Redesigning an antibody Fv against a DUF4625 domain

A glutamate, flanked in its strand by a leucine and an isoleucine, places a negative charge beside a hydrophobic patch on the DUF4625 domain-containing protein of an Ignavibacteriota bacterium. This protein was the target of an antibody Fv. All structures and binding effects described here were computed, and none was measured.

Target sequence: MKFVNFLLLFTFLLVTSCSNKPEPNLELFSPEAFAFDVGDYWEVNAEVYAKGFDYKESGDTVISKLVYWIDLVSPKGDTLKSIFDDSIEEYSNKVIPEMSLEAQLEIDTSYVKGNYKFIFNVKDDISKQKKSITAKFELE

Starting Fv: VH: QVQLQESGPGLVKPSETLSLTCSVSGASGGYSPSIWIRQPAGKGLEWIGRFEGEDSIDYNPSLRSRVTMSVDTSKNQFSLKLTSVTAADTAVYYCARGKPYRVGHYTLAYWGQGTLVTVSS VL: DIQMTQSPATLSASVGDRVSITCRASQSISSFLAWYQQKPGKAPKLLIYKASSLESGVPSRFSGSGSGSEFTLTISSLQPDDFAIYYCQQDYSVPYTFGQGTKVEIK

The predicted pose of the binder on its target:
């Protein structure tokens, strides 16, 4: 009579969720920025899209939160950090596939004309992933 | 959402260093303008200085020789040190965070509740 | 340093009155001026920025005007909640100085 030790087969069947939540992979895309001369300043509008950010569930609600801030790079390469910051928090009954991150800024006419860049820095407040992307614009 | 809270000793001896920390919650990034203001009892507001990054630090000239401000972005905190204090430095100290409305210009939209620091032997 | 001078130092008025506070800068500051309200034991609260722009959540009875070196805060119909000290501040050049304050007392 042989007793086989099958104690190795009770599993560490982790209570792995049967619904496979993809690993978050924050990605930024389609950066745009536009400057309009409004007389005594430029109004600059900018937009970046984000996808692959994480979410958390609260009852029937899915919650995602992105935090972002913008740095300004002058034509000479000098950087002014964090000249804009904001956050976007979305509540939905479905996973949110992407978000638009927007900014509207005023630049004083004492700034030199030329080619500028925004650096969008984006942090997923749930996964803690951080990415950056550049949007170019010109002050004419 | 953006909330600021001052912390530090409420009593400081003359000639010593006043040291305060401001904790920031509900805001992104640690590089937005960080400001200290003080108000002696029954008096007006005095702007102490701002910290916007390593390249953009300004102090009130009346305090420049005694004041140092710093930021710890990993803790979302910024700090004030004021050396060689006297009774004239007794005041309510406020931390504030700027809300930019134009690049290089901001308002003091976010304030801590204030902390009283008394300089007494 | 840019000096900011407010007048009057104290203003007594009745509920429903229209009141005005002036702030004069020692040099032109363009429109880089803010107004704050401070109640006893509380931090200042932003009312007006860029001389005339109303901060979100501030009642529409508050308005700001002026440019250059002379600015006015107006309360169109004074309410009991408007008892406070009011400060102007320039954000044109460092140090970003405040006015000495105007106390508004309800008569």
């Amino acid at each position: 009579m042989k007793f086989v030790n099958f104690l190795l087969l009770f599993t560490f069947l982790l209570v792995t969720s049967c619904s496979n939540k993809p690993e978050p992979n924050l990605e930024l895309f389609s950066p745009e920025a536009f400057a309009f001369d409004v007389g005594d300043y430029w109004e600059v509008n900018a937009e970046v899209y984000a996808k692959g950010f994480d979410y958390k569930e609260s009852g029937d609600t899915v919650i995602s939160k992105l935090v972002y801030w913008i740095d300004l790079v002058s034509p000479k390469g000098d950087t002014l950090k964090s000249i804009f910051d904001d956050s976007i928090e979305e509540y939905s009954n479905k996973v949110i596939p992407e978000m638009s991150l927007e900014a509207q800024l005023e630049i004083d006419t004492s700034y030199v004309k030329g080619n500028y860049k925004f650096i969008f820095n984006v942090k997923d407040d749930i996964s803690k992933q951080k990415k950056s992307i550049t949007a170019k614009f010109e002050l004419e | 959402q953006v909330q600021l809270q001052e912390s530090g000793p409420g009593l400081v001896k003359p000639s010593e260093t006043l040291s305060l920390t401001c904790s920031v919650s509900g805001a992104s990034g640690g590089y937005s303008p960080s400001i200290w203001i003080r108000q002696p009892a029954g008096k007006g507001l005095e702007w102490i200085g701002r910290f916007e990054g390593e390249d953009s630090i300004d102090y009130n000239p009346s305090l420049r020789s005694r004041v140092t401000m710093s930021v710890d972005t990993s803790k979302n905190q910024f700090s004030l040190k004021l050396t060689s204090v006297t009774a004239a430095d007794t005041a309510v100290y406020y931390c504030a965070r700027g809300k930019p409305y134009r690049v290089g210009h901001y308002t003091l939209a976010y304030w801590g509740q204030g902390t009283l620091v008394t300089v007494s032997s | 340093d840019i000096q900011m001078t407010q007048s009057p130092a104290t203003l007594s008025a009745s509920v429903g009155d229209r009141v005005s506070i002036t702030c004069r800068a020692s040099q032109s500051i363009s429109s880089f001026l803010a107004w704050y309200q401070q109640k006893p034991g509380k931090a200042p609260k932003l009312l007006i920025y860029k001389a005339s722009s109303l901060e979100s959540g501030v009642p529409s009875r508050f308005s700001g005007s002026g440019s250059g070196s002379e600015f006015t805060l107006t309360i169109s119909s004074l309410q009991p909640d408007d008892f406070a000290i009011y400060y102007c501040q320039q954000d044109y050049s460092v140090p970003y100085t405040f006015g000495q304050g105007t106390k508004v007392e309800i008569k």

Antibody residues are marked HC (heavy chain) or LC (light chain), and unmarked residues belong to the target. Numbering runs sequentially along each chain rather than following an antibody scheme.

In the starting model, HC Val103 of CDR-H3 lay against Leu72, Ile83, Ile107 and Tyr111, while HC Arg102 and LC Lys50 formed salt bridges with Glu106. HC Arg97 and HC Ser32 engaged Asp85. Each variant was built on the current lead, initially this design, and compared with it.

With HC serine 32 to histidine and HC valine 103 to alanine, the binder was predicted to underperform the starting design. No reliable complex emerged. HC Ser32, in CDR-H1, had hydrogen-bonded to Asp85, and histidine is bulkier, while alanine offers less hydrophobic surface than valine. Either change could have been responsible, and neither was kept.

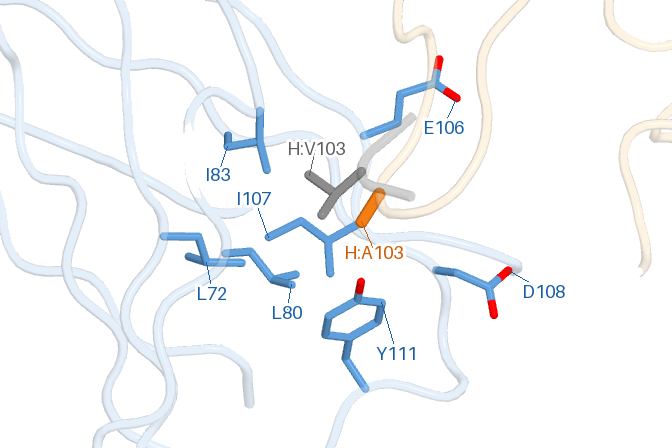
HC valine 103 to alanine, superimposed on the earlier pose near Leu72, Ile83 and Ile107, with the old side chain gray, the new one orange and target residues blue. These views use one predicted model apiece and draw its polar contacts as dashes; the discussion ignores those that don't recur across predictions.

Changing HC serine 28 to tryptophan was expected to increase binding greatly. In CDR-H1, the serine had touched Val67 and Trp69, whereas the indole rested on Val67 alone. Elsewhere, HC Tyr101 gained a main-chain hydrogen bond with Glu106, and LC Lys50 packed against that glutamate. The benefit may therefore have come partly from a resettling of the interface. This variant became the current lead.

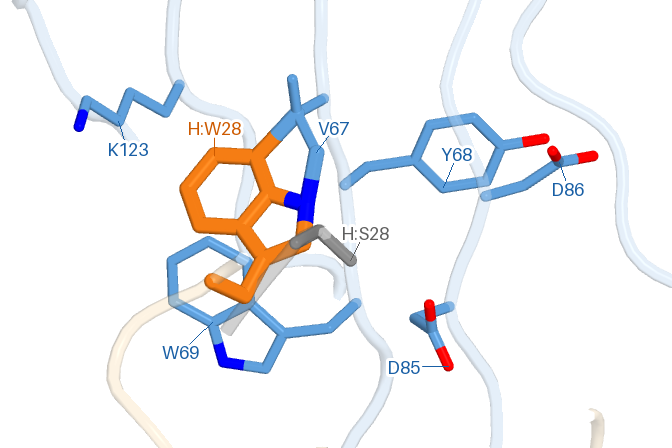
HC serine 28 to tryptophan, with Val67 and Trp69.

Predicted binding of the HC valine 103 to leucine variant was severely impaired. The valine had nestled among hydrophobic side chains while its backbone bonded to that of Glu106, but leucine yielded no dependable model. Leucine is also nonpolar, though longer and branched farther from the backbone, which suggests that shape mattered here. Valine stayed.

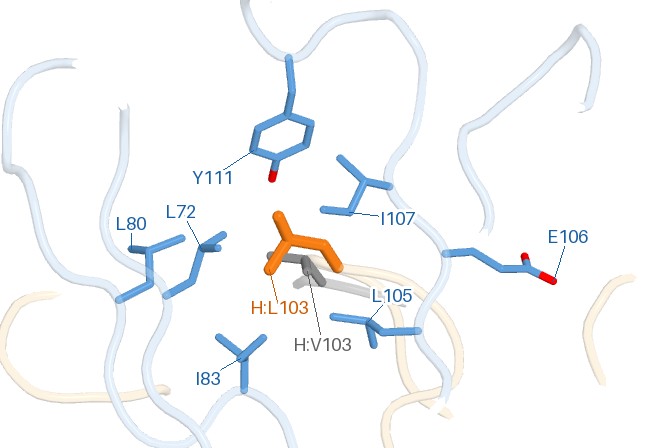
HC valine 103 to leucine, among Leu72, Ile83, Ile107 and Tyr111.

For HC glycine 26 to aspartate with HC tyrosine 31 to tryptophan, computed affinity was compromised. The glycine had grazed Lys65, and the aspartate instead brushed Lys123 and Asp125. HC Trp31 preserved the backbone hydrogen bond to Ser82 and added packing on Lys81. These small differences in CDR-H1 did not clearly explain the decline, and both changes were dropped.

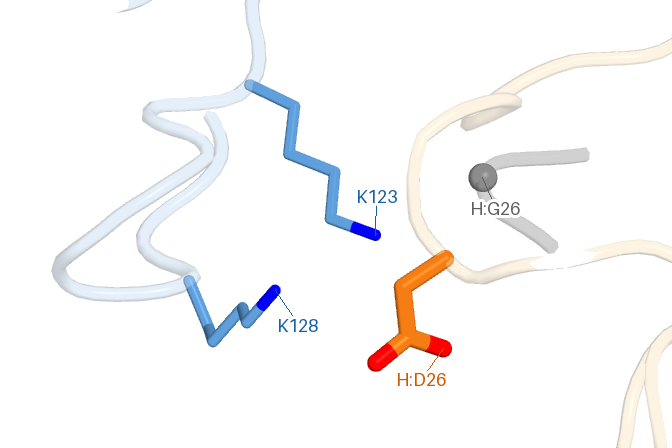
HC glycine 26 to aspartate, with the earlier binder superimposed on the new pose, near Lys123 and Lys128.

HC arginine 102 to asparagine rendered the binder far less potent in the prediction. The arginine had lain along Tyr41 and Glu106 and paired with the glutamate's charge. Asparagine is short and neutral, and the variant could not be placed with confidence. The site probably needed the arginine's reach, its charge or both, so the lead stood.

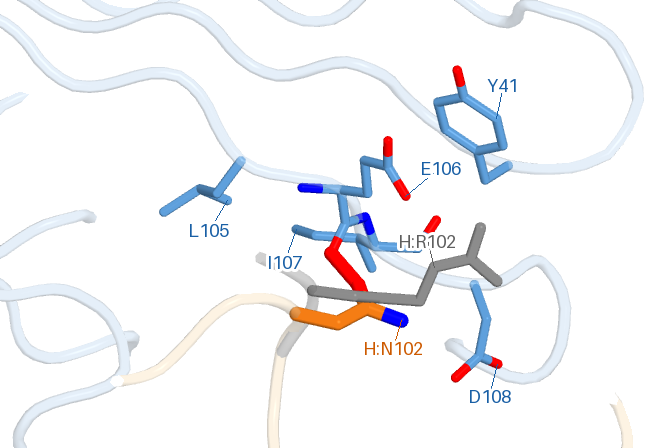
HC arginine 102 to asparagine, with Tyr41, Glu106 and Asp108.

A variant combining HC glycine 26 to asparagine, serine 32 to alanine, arginine 97 to asparagine and tyrosine 101 to leucine was predicted to underperform the current lead by a wide margin. Its binding mode was unresolved. The changes removed the hydroxyl and the positive charge that had engaged Asp85, a plausible cause, although those at HC positions 26 and 101 may have contributed. None was retained.

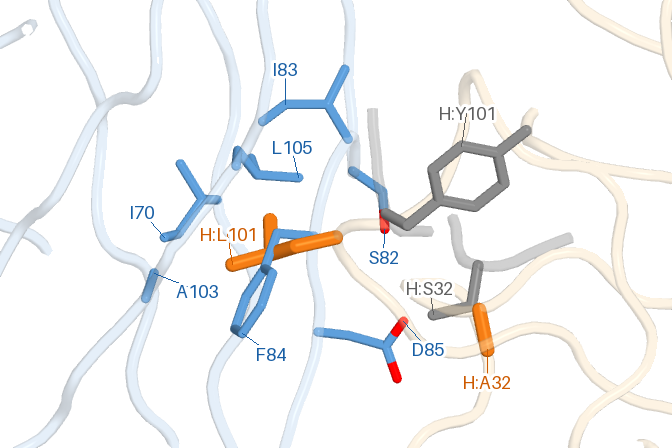
HC tyrosine 101 to leucine and serine 32 to alanine, superimposed on the earlier pose near Ile83, Phe84 and Asp85.

With HC glycine 29 to asparagine and HC proline 100 to alanine, binding was expected to increase. The glycine had made no lasting contact, whereas the asparagine packed on Trp69 and hydrogen-bonded to Ser82. In CDR-H3, alanine only skimmed Ile83 and Phe84, on which proline had rested. The new CDR-H1 contacts may have outweighed that loss, or alanine may have relaxed the loop. Both changes entered the lead.

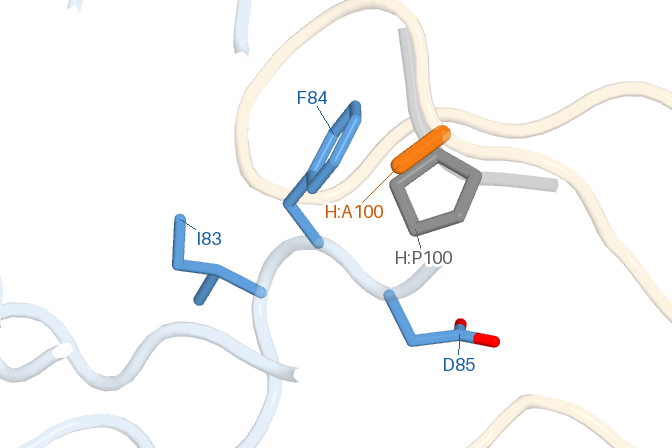
HC proline 100 to alanine, with Ile83, Phe84 and Asp85.

Modelled binding was greatly impaired in the variant carrying HC tyrosine 31 to phenylalanine, arginine 97 to asparagine, tyrosine 101 to histidine and tyrosine 110 to serine. Asp85 lost its salt bridge with HC Arg97 and its hydrogen bond with the unchanged HC Ser32. HC Phe31 kept Lys81 but lost Ser82, HC His101 scarcely reached Glu106, and HC Val103 lost Leu72 and Leu105. HC position 110 made no steady contact in either form. The loosening was too widespread to assign to one change, and the variant was discarded.

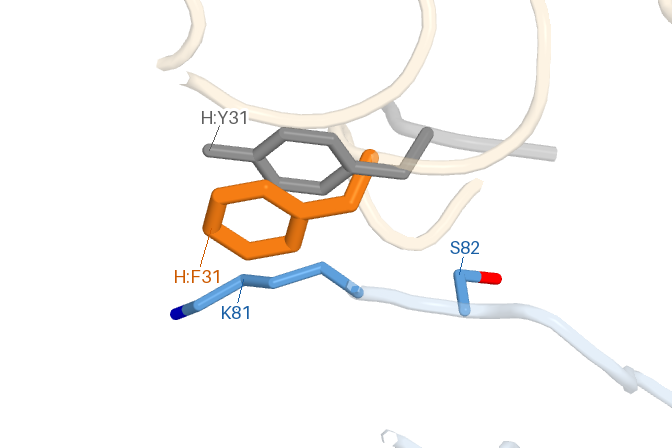
HC tyrosine 31 to phenylalanine, with Lys81 and Ser82.

Predicted affinity for HC asparagine 29 to histidine, arginine 97 to threonine, tyrosine 101 to isoleucine and valine 103 to tryptophan together was badly compromised. No trustworthy pose was found. Threonine could not reproduce the salt bridge to Asp85, and tryptophan was probably too large for the valine's pocket. The contacts of HC Asn29 and HC Tyr101 were also at stake, so the cause remained uncertain. The lead was unchanged.

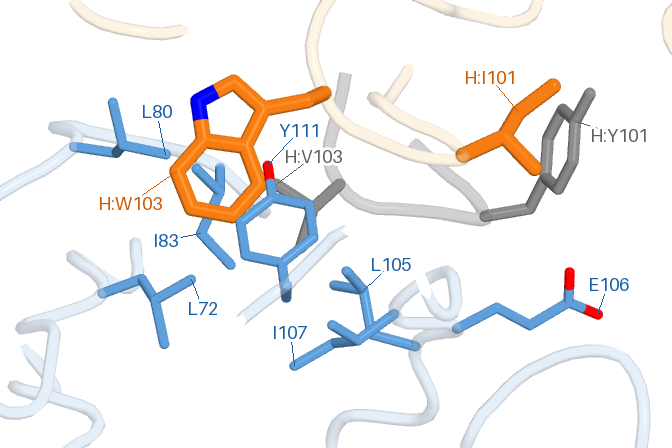
HC valine 103 to tryptophan and tyrosine 101 to isoleucine, superimposed on the earlier pose near Leu72, Ile83, Leu105 and Glu106.

HC valine 103 to threonine made the binder much less potent by prediction. Threonine has nearly the shape of valine, with a hydroxyl replacing one methyl group. It kept Ile83, Ile107, Tyr111 and the main-chain bond to Glu106, and gained contact with Leu80 and a hydrogen bond to the Asp108 backbone, but it lost Leu72 and Leu105. The added bond apparently did not repay the cost of placing a polar group in hydrophobic surroundings. Valine was retained.

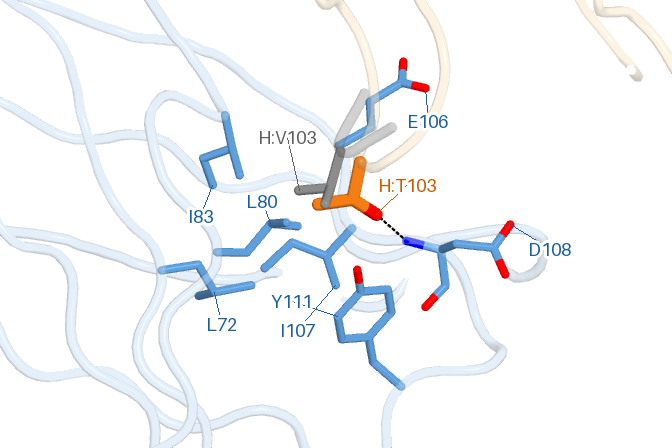
HC valine 103 to threonine, with Leu72, Leu80, Ile83 and Asp108.

A variant with HC tryptophan 28 to serine, HC glycine 53 to serine, LC phenylalanine 32 to leucine and LC tyrosine 96 to leucine was predicted to outperform the current lead. None of these positions held steady contact before or after, HC Trp28 having by now left Val67. HC Tyr31 gained packing on Trp69 and Asp85 and a backbone hydrogen bond to Ser82, while HC Asn29 lost Trp69 and Ser82 and HC Ala27 lost Val67. The benefit was presumably indirect, perhaps through this rearrangement of CDR-H1. All four changes were carried forward, restoring the original HC Ser28.

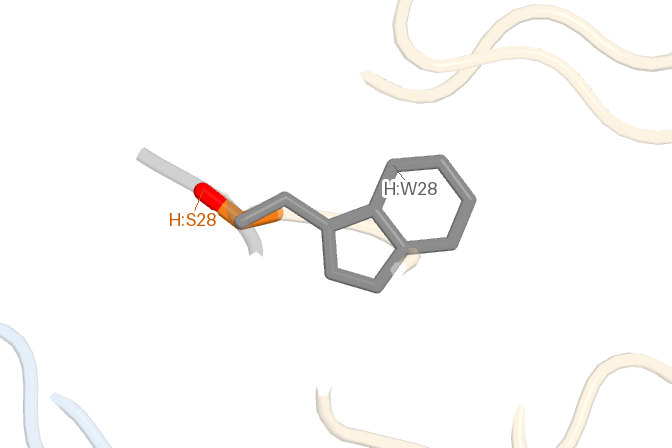
HC tryptophan 28 to serine, with no target residue close enough to draw.

Once HC tyrosine 101 to asparagine and HC arginine 102 to tyrosine were introduced, binding was expected to decrease sharply. Both original residues had engaged Glu106, the first through its backbone and the second through its charge, and the variant gave no credible complex. Loss of the salt bridge would fit the earlier result at HC position 102, although the neighbouring change could have contributed. Neither was adopted.

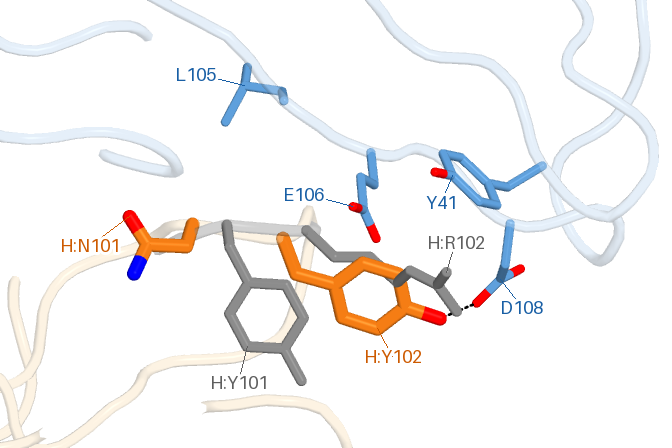
HC arginine 102 to tyrosine and tyrosine 101 to asparagine, with Tyr41, Glu106 and Asp108.

In computed binding, the variant with HC glycine 30 to leucine and HC lysine 99 to arginine was strongly impaired. The glycine's faint contact with Ser82 disappeared, HC Tyr31 came away from Asp85, and neither residue at HC position 99 contacted the target steadily. Such modest losses did not account for so large an effect, though CDR-H1 may have needed the flexibility of glycine. The variant was set aside.

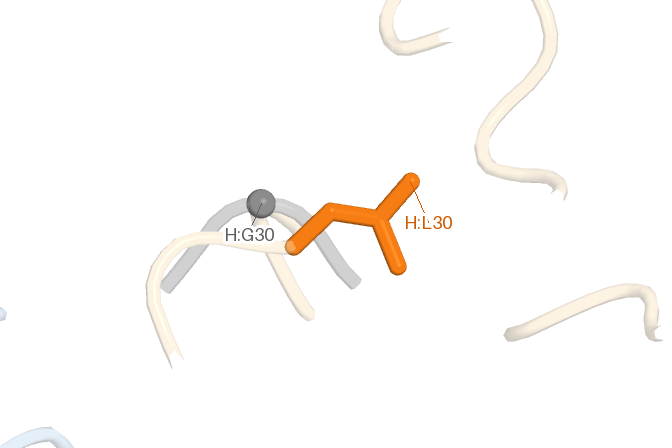
HC glycine 30 to leucine, with no target residue within drawing range.

Predicted affinity for HC glutamate 52 to threonine with LC serine 53 to threonine was improved. These positions, in CDR-H2 and CDR-L2 respectively, had no persistent target contact before or after, so contacts offered no explanation. Removing a negative charge might have helped against an acidic site, but that change was not tested alone. Both joined the lead.

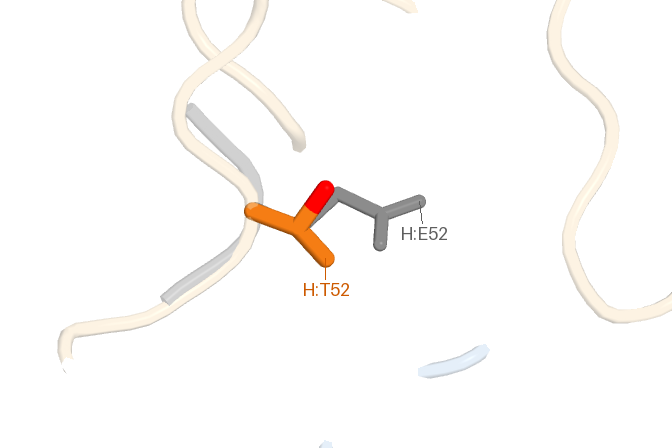
HC glutamate 52 to threonine, with no target residue near enough to show.

HC tyrosine 101 to phenylalanine, HC arginine 102 to histidine, HC valine 103 to glutamine and LC lysine 50 to arginine together rendered the binder far less potent in the model. Every replaced residue had contacted Glu106, and no convincing pose remained. Histidine is short and mostly uncharged, and glutamine brought a polar amide to the hydrophobic pocket, so either might have sufficed. The changes were not kept.

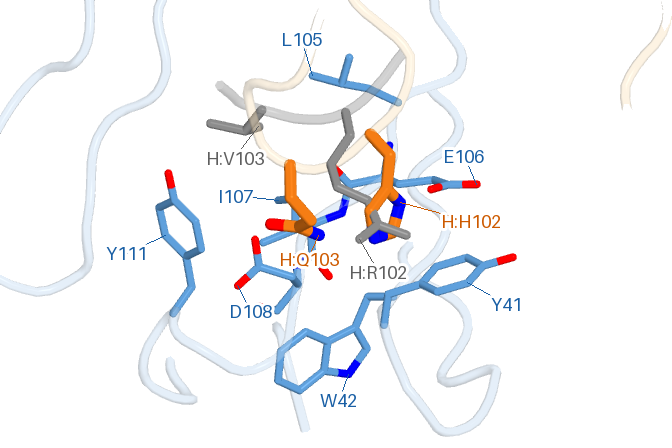
HC valine 103 to glutamine and arginine 102 to histidine, superimposed on the earlier pose near Tyr41, Glu106, Ile107 and Tyr111.

The best design overall was the lead that acquired the two threonines. It was predicted to bind far better than the starting Fv, with a confidently modelled interface, and differed from it at HC Asn29, Thr52, Ser53 and Ala100 and at LC Leu32, Thr53 and Leu96.

Final Fv: VH: QVQLQESGPGLVKPSETLSLTCSVSGASNGYSPSIWIRQPAGKGLEWIGRFTSEDSIDYNPSLRSRVTMSVDTSKNQFSLKLTSVTAADTAVYYCARGKAYRVGHYTLAYWGQGTLVTVSS VL: DIQMTQSPATLSASVGDRVSITCRASQSISSLLAWYQQKPGKAPKLLIYKASTLESGVPSRFSGSGSGSEFTLTISSLQPDDFAIYYCQQDYSVPLTFGQGTKVEIK

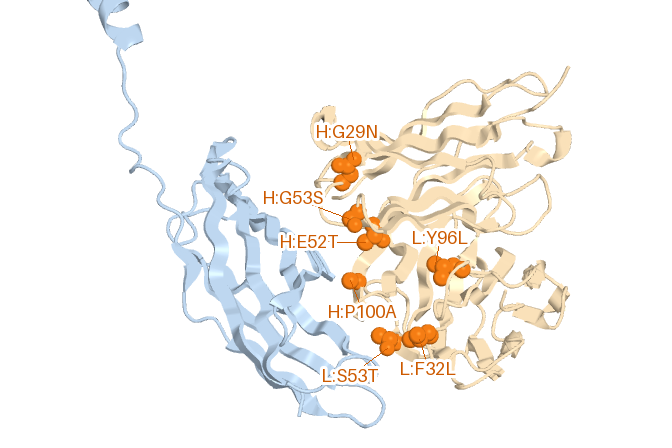
The final complex, with the target pale blue, the binder pale orange and side chains that differ from the start as orange spheres.

For this target, the predictions favor a compact, nonpolar valine at HC position 103, seated among Leu72, Ile83, Leu105, Ile107 and Tyr111. They favor long, positive side chains around Glu106, supplied by HC Arg102 and LC Lys50, alongside main-chain bonds from HC Tyr101 and HC Val103. Asp85 was served by the charge of HC Arg97 and the hydroxyl of HC Ser32, while the aromatic HC Tyr31 covered Val67 and Trp69. Of these preferences, only those at HC positions 102 and 103 were supported by single changes.

The predictions argue against a longer or polar residue in the valine's pocket and against stripping Glu106 or Asp85 of a positive partner. Modelled gains came from changes around these anchors, with the anchors themselves left intact.